Target, an orphan protein from Pseudoalteromonas tunicata: MKTISIIILFGLLSGCSDPVVPQETVVKQVQETQLTQYKTATSALVEQIKANHNTQEIELQAQQLVNLSKGIIDDFLVVYPQCEAYLSALKQAADTIPTLPLADIESGYHADGRLPAFSDPNCYHAKDLLVHPATVQAIAKLGFNEPHLREQAQNELIEVLAHFSQVEMAIKKHSL

Starting binder, a nanobody of 112 residues: EVQLVESGGGLVQAGGSLRLSCVASGITISNSVLAWYRQPPGNERDWVATIGRSLTNYADSVKGRFTVSRDNAKNTLYLQMNSLEPEDTATYYCWDRNNNIWGQGTLVTVSS

Computed backbone of the complex, before any changes:
């Protein structure tokens, strides 16, 4: 994991002022923190589902991933402005998706039946950062008493890591 | 009330420069995703440039000639346009993605 160095000005020792950090450096650190948080939280949630953690805790963690994905999608849209209609429609549906029956999530948002058309296949990677954890949130609302629902939730999160890698690469490559 | 107001358009000779301004009110632009679009006469609105929190991006037709920036203290988005060509003739709009708000536009005419 790369750590971005913060320049600390010499001479102030006890609580007088924070170091002056250029705004561009602060914003880049916030961007990298969101990417790191998403990846770390996704891996942790897979383990919580395997360990049969509290269903309400799992739902809250999945909701946090949905919220993180919105910020990541905003950065992705700077790189891929051609995805604007597709991903903006998706973000507007973020609170609705986890309330839908699983079949409707599948037809509407995994298979894109309720989303505008797009011409760039890269848009799909960013969409899945939101739809996969929203699906896990919906599964958690149903509960994990059925073994295939637990397996489905795990698979949703494992699959999203491949999409995350593509989105992360696109954002970081553009920043160079 | 959220408003975006463009200014700085006008008539300029080919090869010249202009700086467009977009003053925002009712929102704070420091955390916003903002963009410039342009609409050539009789044509569709085309994307020009976007500025996010840490990233910028440009249409291929303007890369190296146009620079998008913001001044948080003045709550203002800028578009610096250099090496202008007649093909840059258009009404230029600023857009705030977060609120889906457009400005009224400012006309740029580049004469040969």
């Amino acid at each position: 994991m790369k750590t971005i160095s913060i320049i600390i000005l010499f001479g102030l020792l006890s609580g007088c002022s924070d170091p002056v950090v250029p705004q561009e450096t602060v914003v880049k650190q916030v961007q990298e923190t969101q990417l790191t948080q998403y990846k770390t939280a996704t891996s942790a949630l897979v383990e919580q589902i395997k360990a049969n953690h509290n269903t309400q805790e799992i739902e809250l963690q999945a909701q946090q991933l949905v919220n993180l994905s919105k910020g990541i999608i905003d950065d992705f849209l700077v790189v891929y402005p051609q995805c604007e209609a597709y991903l903006s429609a998706l973000k507007q549906a973020a609170d609705t998706i986890p309330t839908l029956p699983l079949a409707d999530i599948e037809s509407g948002y995994h298979a894109d039946g309720r989303l505008p058309a797009f011409s760039d296949p890269n848009c799909y990677h960013a969409k899945d950062l939101l739809v996969h954890p929203a699906t896990v949130q919906a599964i958690a609302k149903l509960g994990f008493n059925e073994p295939h629902l637990r397996e489905q939730a795990q698979n949703e999160l494992i699959e999203v890591l491949a999409h995350f890698s593509q989105v992360e690469m696109a954002i970081k490559k553009h920043s160079l | 009330e959220v408003q975006l107001v463009e200014s700085g358009g006008g008539l300029v000779q080919a090869g010249g420069s202009l700086r467009l301004s977009c003053v925002a009110s009712g929102i704070t632009i420091s955390n916003s995703v903002l963009a410039w679009y342009r609409q050539p006469p009789g044509n569709e609105r085309d994307w020009v440039a976007t500025i996010g929190r840490s990233l910028t991006n440009y249409a291929d037709s303007v890369k190296g000639r146009f620079t998008v920036s913001r001044d948080n203290a003045k709550n203002t988005l800028y578009l610096q346009m250099n090496s202008l060509e007649p093909e840059d003739t258009a009404t230029y709009y600023c857009w705030d993605r977060n609120n889906n708000i457009w400005g009224q536009g400012t006309l740029v005419t580049v004469s040969s």

The site is a mostly helical patch where the target's acidic Asp74, Asp75 and Glu84 lie near its nonpolar Leu77, Val78 and Val79, with Gln34 and the C-terminal His174 and Ser175 also in reach. The nanobody meets it mainly through its CDR2 loop, helped by Trp95 and Arg97 in CDR3 and Trp47 in the framework. Numbering runs sequentially along each chain, not by an antibody scheme.

All structures and outcomes here are computed, not measured in an assay. Each mutant is made from and compared with the current lead, initially the starting binder.

## Mutant 1

Is changing the binder's Leu55 to Phe and Arg97 to Tyr beneficial, detrimental or neutral?

Result: Predicted to be highly detrimental, with no reliable binding pose. In the lead, Leu55 rests against the target's Asp75, Val78, His174 and Ser175. Arg97 forms salt bridges with Asp74 and Glu84, which uncharged tyrosine cannot do. Either substitution could be responsible, and neither is kept.

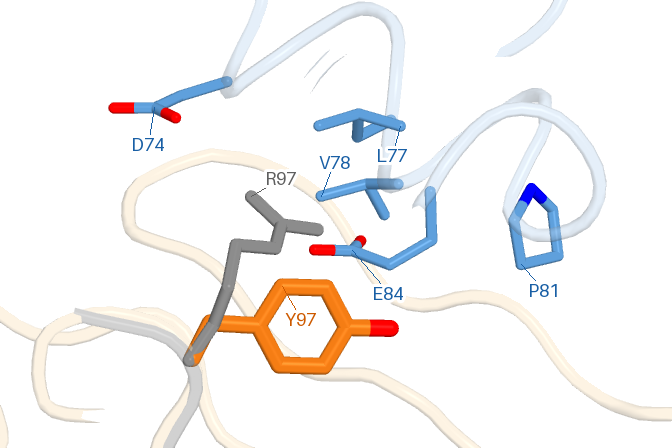
Arg97 to Tyr, overlaid on the lead's pose near Asp74 and Glu84, with the old side chain gray, the new one orange and target residues blue. Here and below, any dashes link polar atoms that lie close in one sampled model; the text counts only contacts that most of the models share.

## Mutant 2

Would Leu55 to Phe alone compromise the binder's hold?

Result: Yes, severely, in the prediction. Again no dependable pose emerges, so this substitution is damaging even with Arg97 intact. A rigid aromatic ring may be too bulky for the space between the target's Val78 and His174.

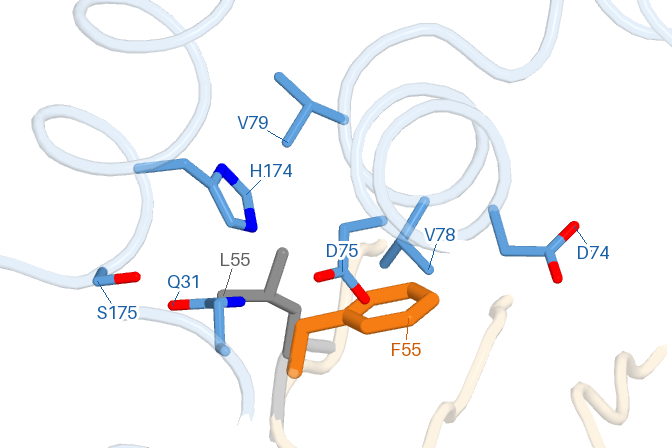
Leu55 to Phe, overlaid on the lead's pose near the target's Asp75, Val78 and His174.

## Mutant 3

Would Gly52 to Tyr with Ser54 to Asn make the binder better?

Result: Probably not; it is predicted to be far worse and cannot be placed with confidence. In the lead, Gly52 just grazes the target's Val78, and Ser54 touches Val27. A large ring in place of glycine could crowd the loop, but the two effects cannot be separated.

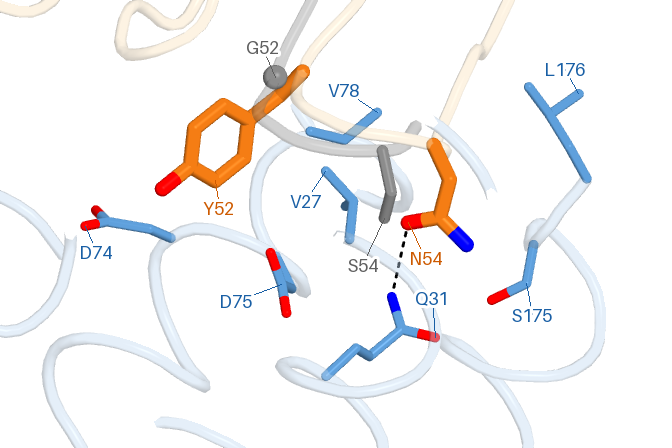
Gly52 to Tyr and Ser54 to Asn, with the target's Val27, Asp75 and Val78.

## Mutant 4

What does Leu55 to Gly do to the strength of the complex?

Result: It is predicted to weaken it greatly, leaving the pose uncertain. Glycine removes the side chain that lies against the target's Val78 and His174 and makes the loop more flexible. Position 55 apparently needs some nonpolar bulk.

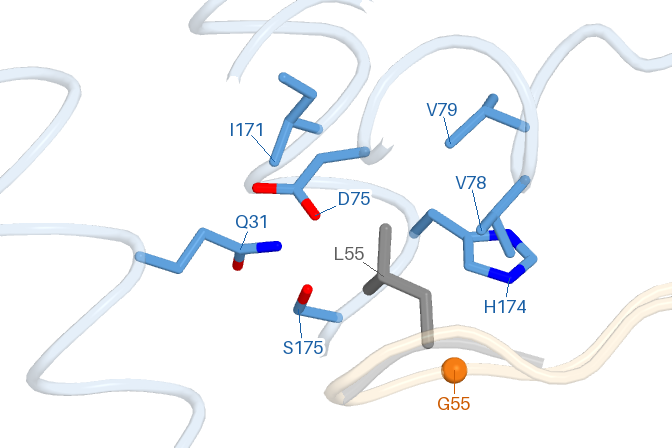
Leu55 to Gly, with the target's Asp75, Val78 and His174.

## Mutant 5

Which label fits Arg53 to Leu with Leu55 to Arg: beneficial, detrimental or neutral?

Result: Strongly detrimental in the model, which finds no convincing pose. Leucine cannot reproduce Arg53's salt bridge to the target's Asp75 or its hydrogen bond to Gln34. Meanwhile, a long, charged side chain arrives at position 55, beside nonpolar Val78. Both changes could contribute, and Leu55 and Arg53 stay.

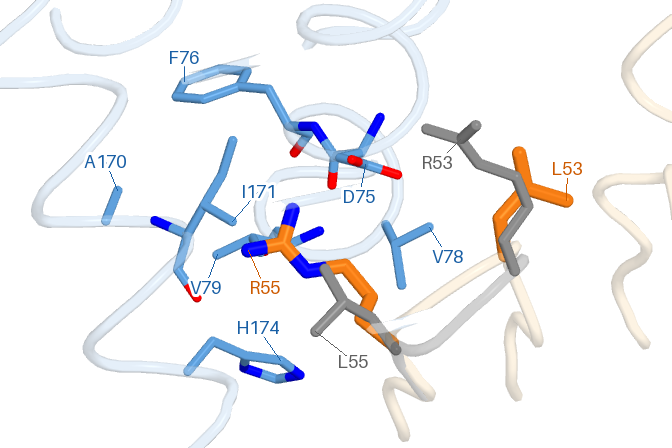
Arg53 to Leu and Leu55 to Arg, overlaid on the lead's pose near the target's Asp75, Val78 and His174.

## Mutant 6

Are Gly52 to Arg and Leu55 to Phe likely to loosen the binder's grip?

Result: Yes, a large loss is expected, and no pose is trustworthy. Arginine might in principle reach the target's Asp74 or Asp75, but it brings no evident rescue. Phe55 disrupts the modelled complex by itself, so this says little about Arg52.

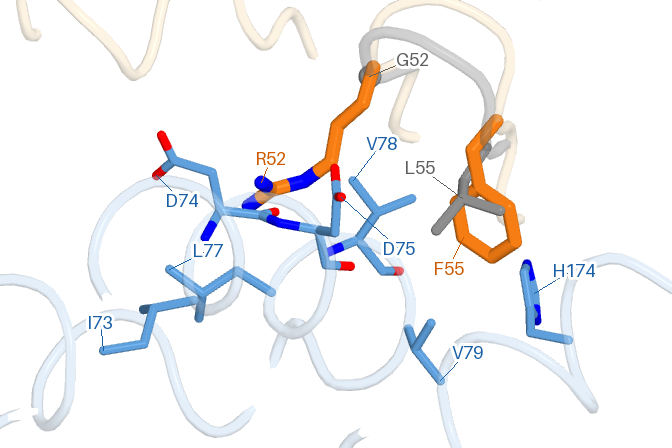
Gly52 to Arg and Leu55 to Phe, overlaid on the lead's pose near the target's Asp74, Asp75 and Val78.

## Mutant 7

Would Leu55 to Val improve the binder?

Result: Probably, yes; it is predicted to be far better and becomes the current lead. Valine keeps leucine's contacts with the target's Asp75, Val78 and His174, and trades Ser175 for Ile171. The pose shifts: binder Ile51 meets Leu176, and Arg53 and Ser54 gain backbone hydrogen bonds to Asp75.

Binder Trp47 leaves Pro81, Trp95 leaves Glu84, and Thr56 loses a backbone hydrogen bond to His174. The shorter, branched side chain seems to let CDR2 seat well enough to outweigh those losses.

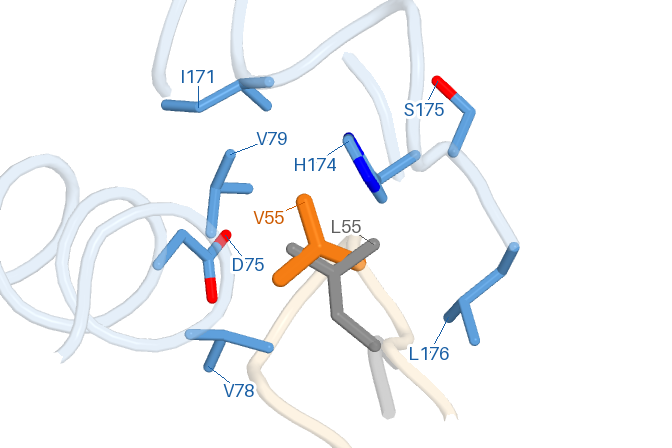
Leu55 to Val, with the target's Asp75, Val78, Ile171 and His174.

## Mutant 8

How does Ile51 to Gln affect the strength of the complex?

Result: It weakens the predicted complex, so Ile51 stays. Isoleucine lies against the target's Leu176, whereas polar glutamine finds no lasting partner. Binder Val55 also loses Ile171 and Thr56 loses Leu176, suggesting that Ile51 helps position its neighbors.

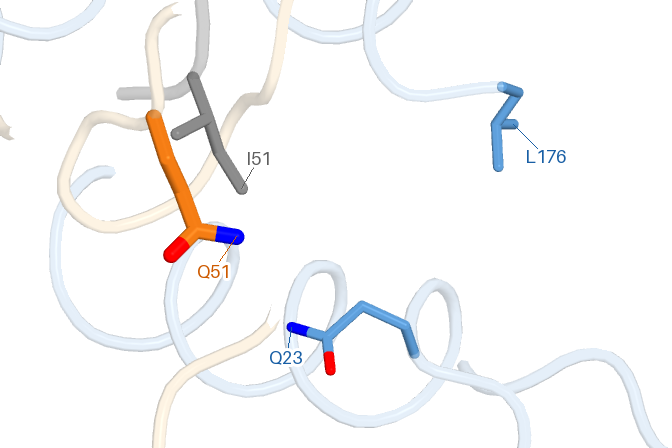
Ile51 to Gln, with the target's Gln23 and Leu176.

## Mutant 9

Is Gly52 to Ala beneficial, detrimental or neutral?

Result: Very detrimental, by prediction, and glycine is retained. Gly52 only brushes the target's Asp75 and Val78. Alanine presses against Asp75, the pose moves, and binder Asn57 no longer rests on Val78. There may be no room for even a methyl group, or the loop may need a backbone shape that favors glycine.

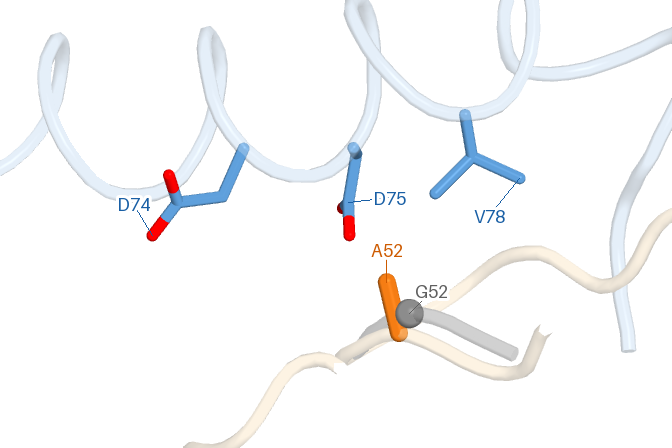
Gly52 to Ala, with the target's Asp74, Asp75 and Val78.

## Mutant 10

Would Arg97 to Lys compromise the binder's hold?

Result: Unlikely; the modelled hold tightens, and this mutant becomes the current lead. Arginine forms salt bridges with the target's Asp74 and Glu84, hydrogen-bonds to the Asp74 backbone and touches Leu77. Lysine keeps only the Glu84 salt bridge, and the pose shifts. These contacts do not explain the gain, though the positive charge is preserved.

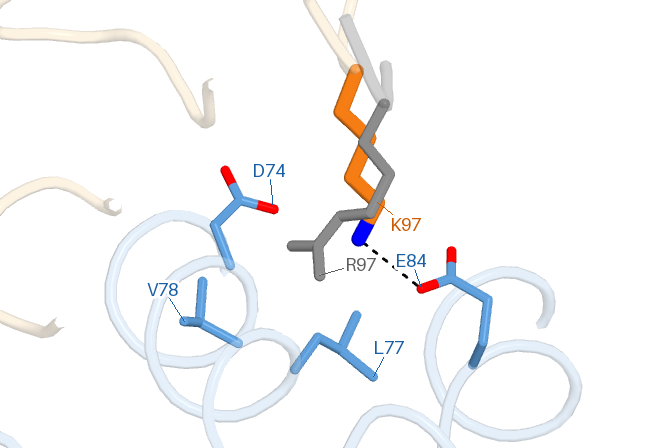
Arg97 to Lys, with the target's Asp74, Leu77 and Glu84.

## Mutant 11

Would Ser54 to Lys with Thr56 to Val make a better binder?

Result: Probably not; it looks far worse in the model. Lysine keeps serine's backbone hydrogen bonds to the target's Asp75 and Leu176 and reaches Gln31, but loses a further hydrogen bond to Asp75. Valine preserves threonine's backbone bond to His174 and its contact with Leu176. The visible change is at position 54, yet neither substitution is tested alone.

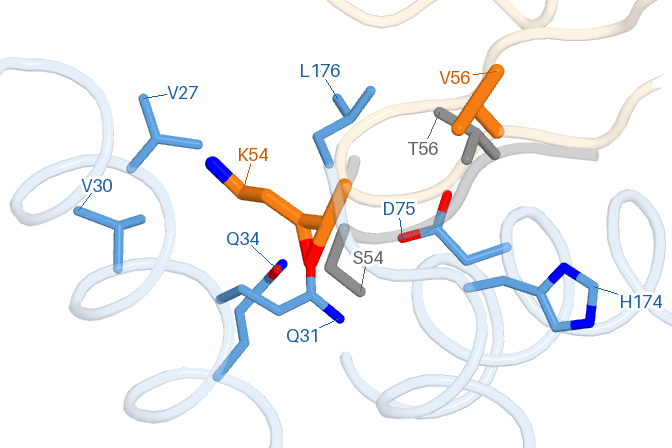
Ser54 to Lys and Thr56 to Val, with the target's Gln31, Asp75, His174 and Leu176.

## Mutant 12

What do Arg53 to Phe and Asn57 to Leu do to the strength of the complex?

Result: They are predicted to weaken it. Phenylalanine lies along the target's Gly71, Asp74 and Asp75 and keeps the backbone bond to Asp75, but gives up arginine's salt bridge, which in this lead goes to Asp74. Leucine still touches Val78 but loses asparagine's hydrogen bond to that residue's backbone and its contact with His174. A new hydrogen bond from binder Asn98 to Asp74 apparently does not compensate.

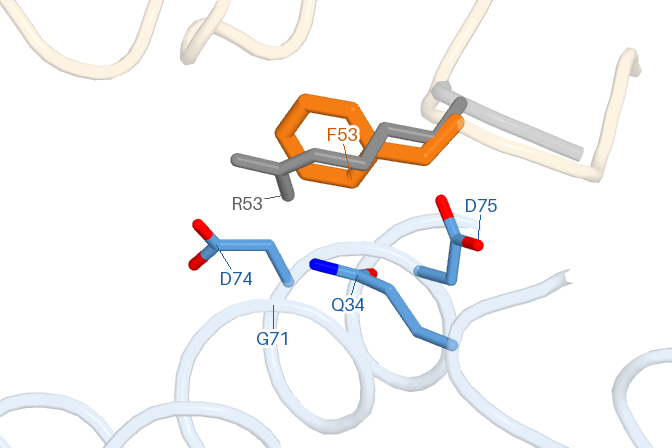
Arg53 to Phe, with the target's Gly71, Asp74 and Asp75.

## Mutant 13

Is returning Val55 to Leu beneficial, detrimental or neutral?

Result: Heavily detrimental in the prediction, so valine stays. Leucine keeps the target's Asp75, Val78 and Ile171 but exchanges His174 for Val79. Binder Ser54 gains a contact with Gln31, yet Ile51 loses Leu176, and the backbone bonds from Ser54 to Leu176 and from Thr56 to His174 disappear. One extra carbon seems to push CDR2 off the target's C-terminal tail.

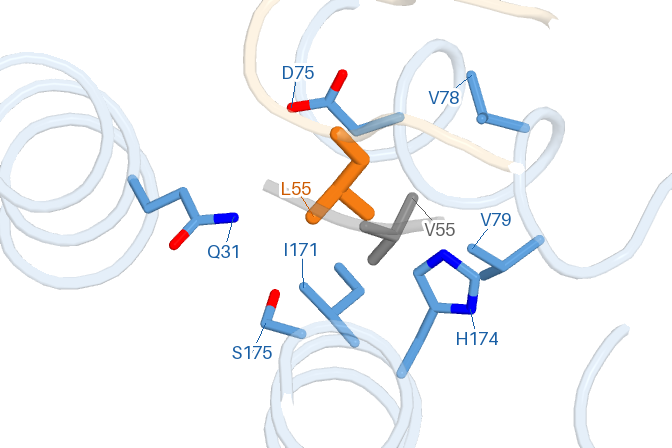
Val55 to Leu, with the target's Val78, Val79, Ile171 and His174.

## Mutant 14

Would changing the binder's Val33 to Thr and Ser54 to Glu loosen its hold?

Result: Unlikely; the hold is expected to tighten, and both substitutions enter the current lead. In CDR1, threonine only skims the target's Asp74 and Val78, where valine sits against Val78. Glutamate keeps the backbone bonds to Asp75 and Leu176, contacts the target's Thr33 and Gln34, and hydrogen-bonds to the Gln34 backbone.

That reach may offset both the loss of serine's additional bond to Asp75 and the placing of a negative charge near that aspartate. Still, the credit belongs to the pair.

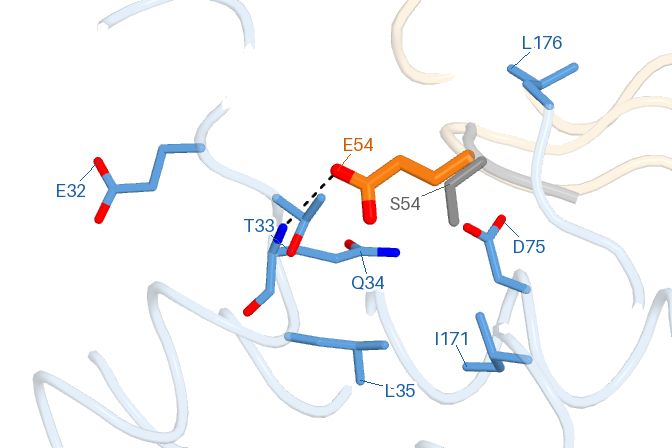
Ser54 to Glu, with the target's Thr33, Gln34, Asp75 and Leu176.

## Mutant 15

Would Arg53 to Gly with Asn57 to Leu improve the binder?

Result: Probably not; the prediction is far worse, with no settled pose. In this lead, Arg53 binds the target's Asp75 only through its backbone, which glycine could make too mobile. Leucine also removes the amide with which Asn57 bonds to the Val78 backbone. Their shares of the loss are unknown.

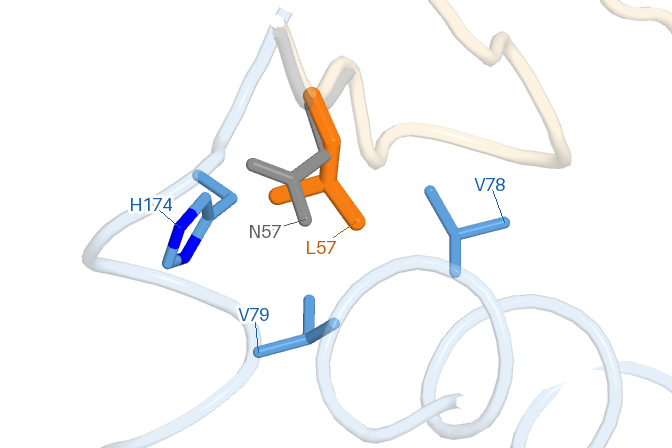
Asn57 to Leu, overlaid on the lead's pose near the target's Val78, Val79 and His174.

## Mutant 16

How do Gly52 to Ala and Arg53 to Thr change the strength of the complex?

Result: They sharply reduce its computed strength. Alanine presses on the target's Asp75, where glycine lightly meets Asp75, Val78 and Leu176. Threonine retains the backbone bond to Asp75 and adds a contact with Gln34. Ala52 alone is harmful in mutant 9 and may account for this loss too.

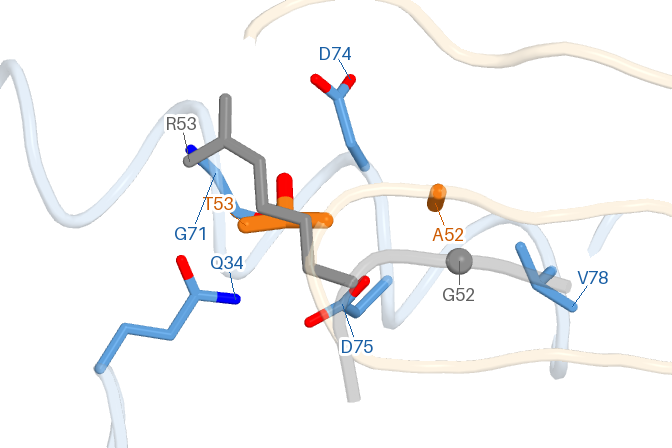
Gly52 to Ala and Arg53 to Thr, with the target's Gln34, Asp75 and Val78.

## Mutant 17

Are Thr56 to Pro and Asn57 to Leu together beneficial, detrimental or neutral?

Result: Predicted to be severely detrimental, without a credible pose. In the lead, Thr56 pairs backbone to backbone with the target's His174 and rests on Leu176. Proline lacks an amide hydrogen and restricts the backbone, which could break that pairing. Leu57 again cannot bond to the Val78 backbone, so either may be at fault.

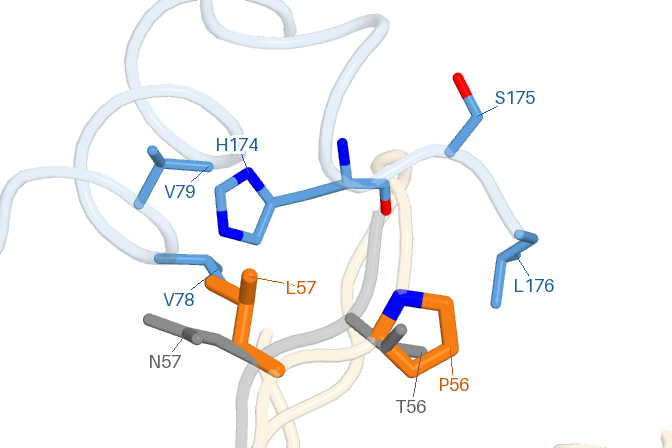
Thr56 to Pro and Asn57 to Leu, overlaid on the lead's pose near the target's Val78, His174 and Leu176.

## What this target wants

The best design overall is mutant 14, carrying Val33 to Thr, Ser54 to Glu, Leu55 to Val and Arg97 to Lys. It is predicted to bind far better than the starting binder, with a confidently modelled interface.

Final binder: EVQLVESGGGLVQAGGSLRLSCVASGITISNSTLAWYRQPPGNERDWVATIGREVTNYADSVKGRFTVSRDNAKNTLYLQMNSLEPEDTATYYCWDKNNNIWGQGTLVTVSS

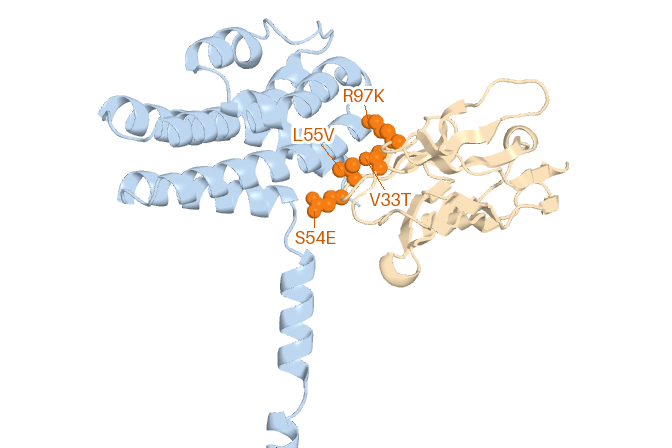
The final complex, with the target pale blue, the binder pale orange and the side chains that differ from the start as orange spheres.

The predictions favor a closely fitted CDR2 whose backbone hydrogen-bonds to the target's Asp75, His174 and Leu176, with binder Thr50 resting on Val78. The clearest preference is for compact, nonpolar valine at binder position 55, against Asp75, Val78, Ile171 and His174. They also favor glycine at 52, nonpolar isoleucine at 51 against Leu176, and positively charged lysine at 97 opposite Glu84.

Other preferences rest on paired substitutions and are less certain. Glu54, reaching the target's Thr33 and Gln34, is favored together with binder Thr33. Arg53, Thr56 and Asn57 appear worth keeping, the last for its polar bond to the Val78 backbone.

The predictions argue against leucine, phenylalanine or glycine at 55, added bulk at 52 and polar glutamine at 51. More tentatively, they discourage proline at 56 and leucine at 57.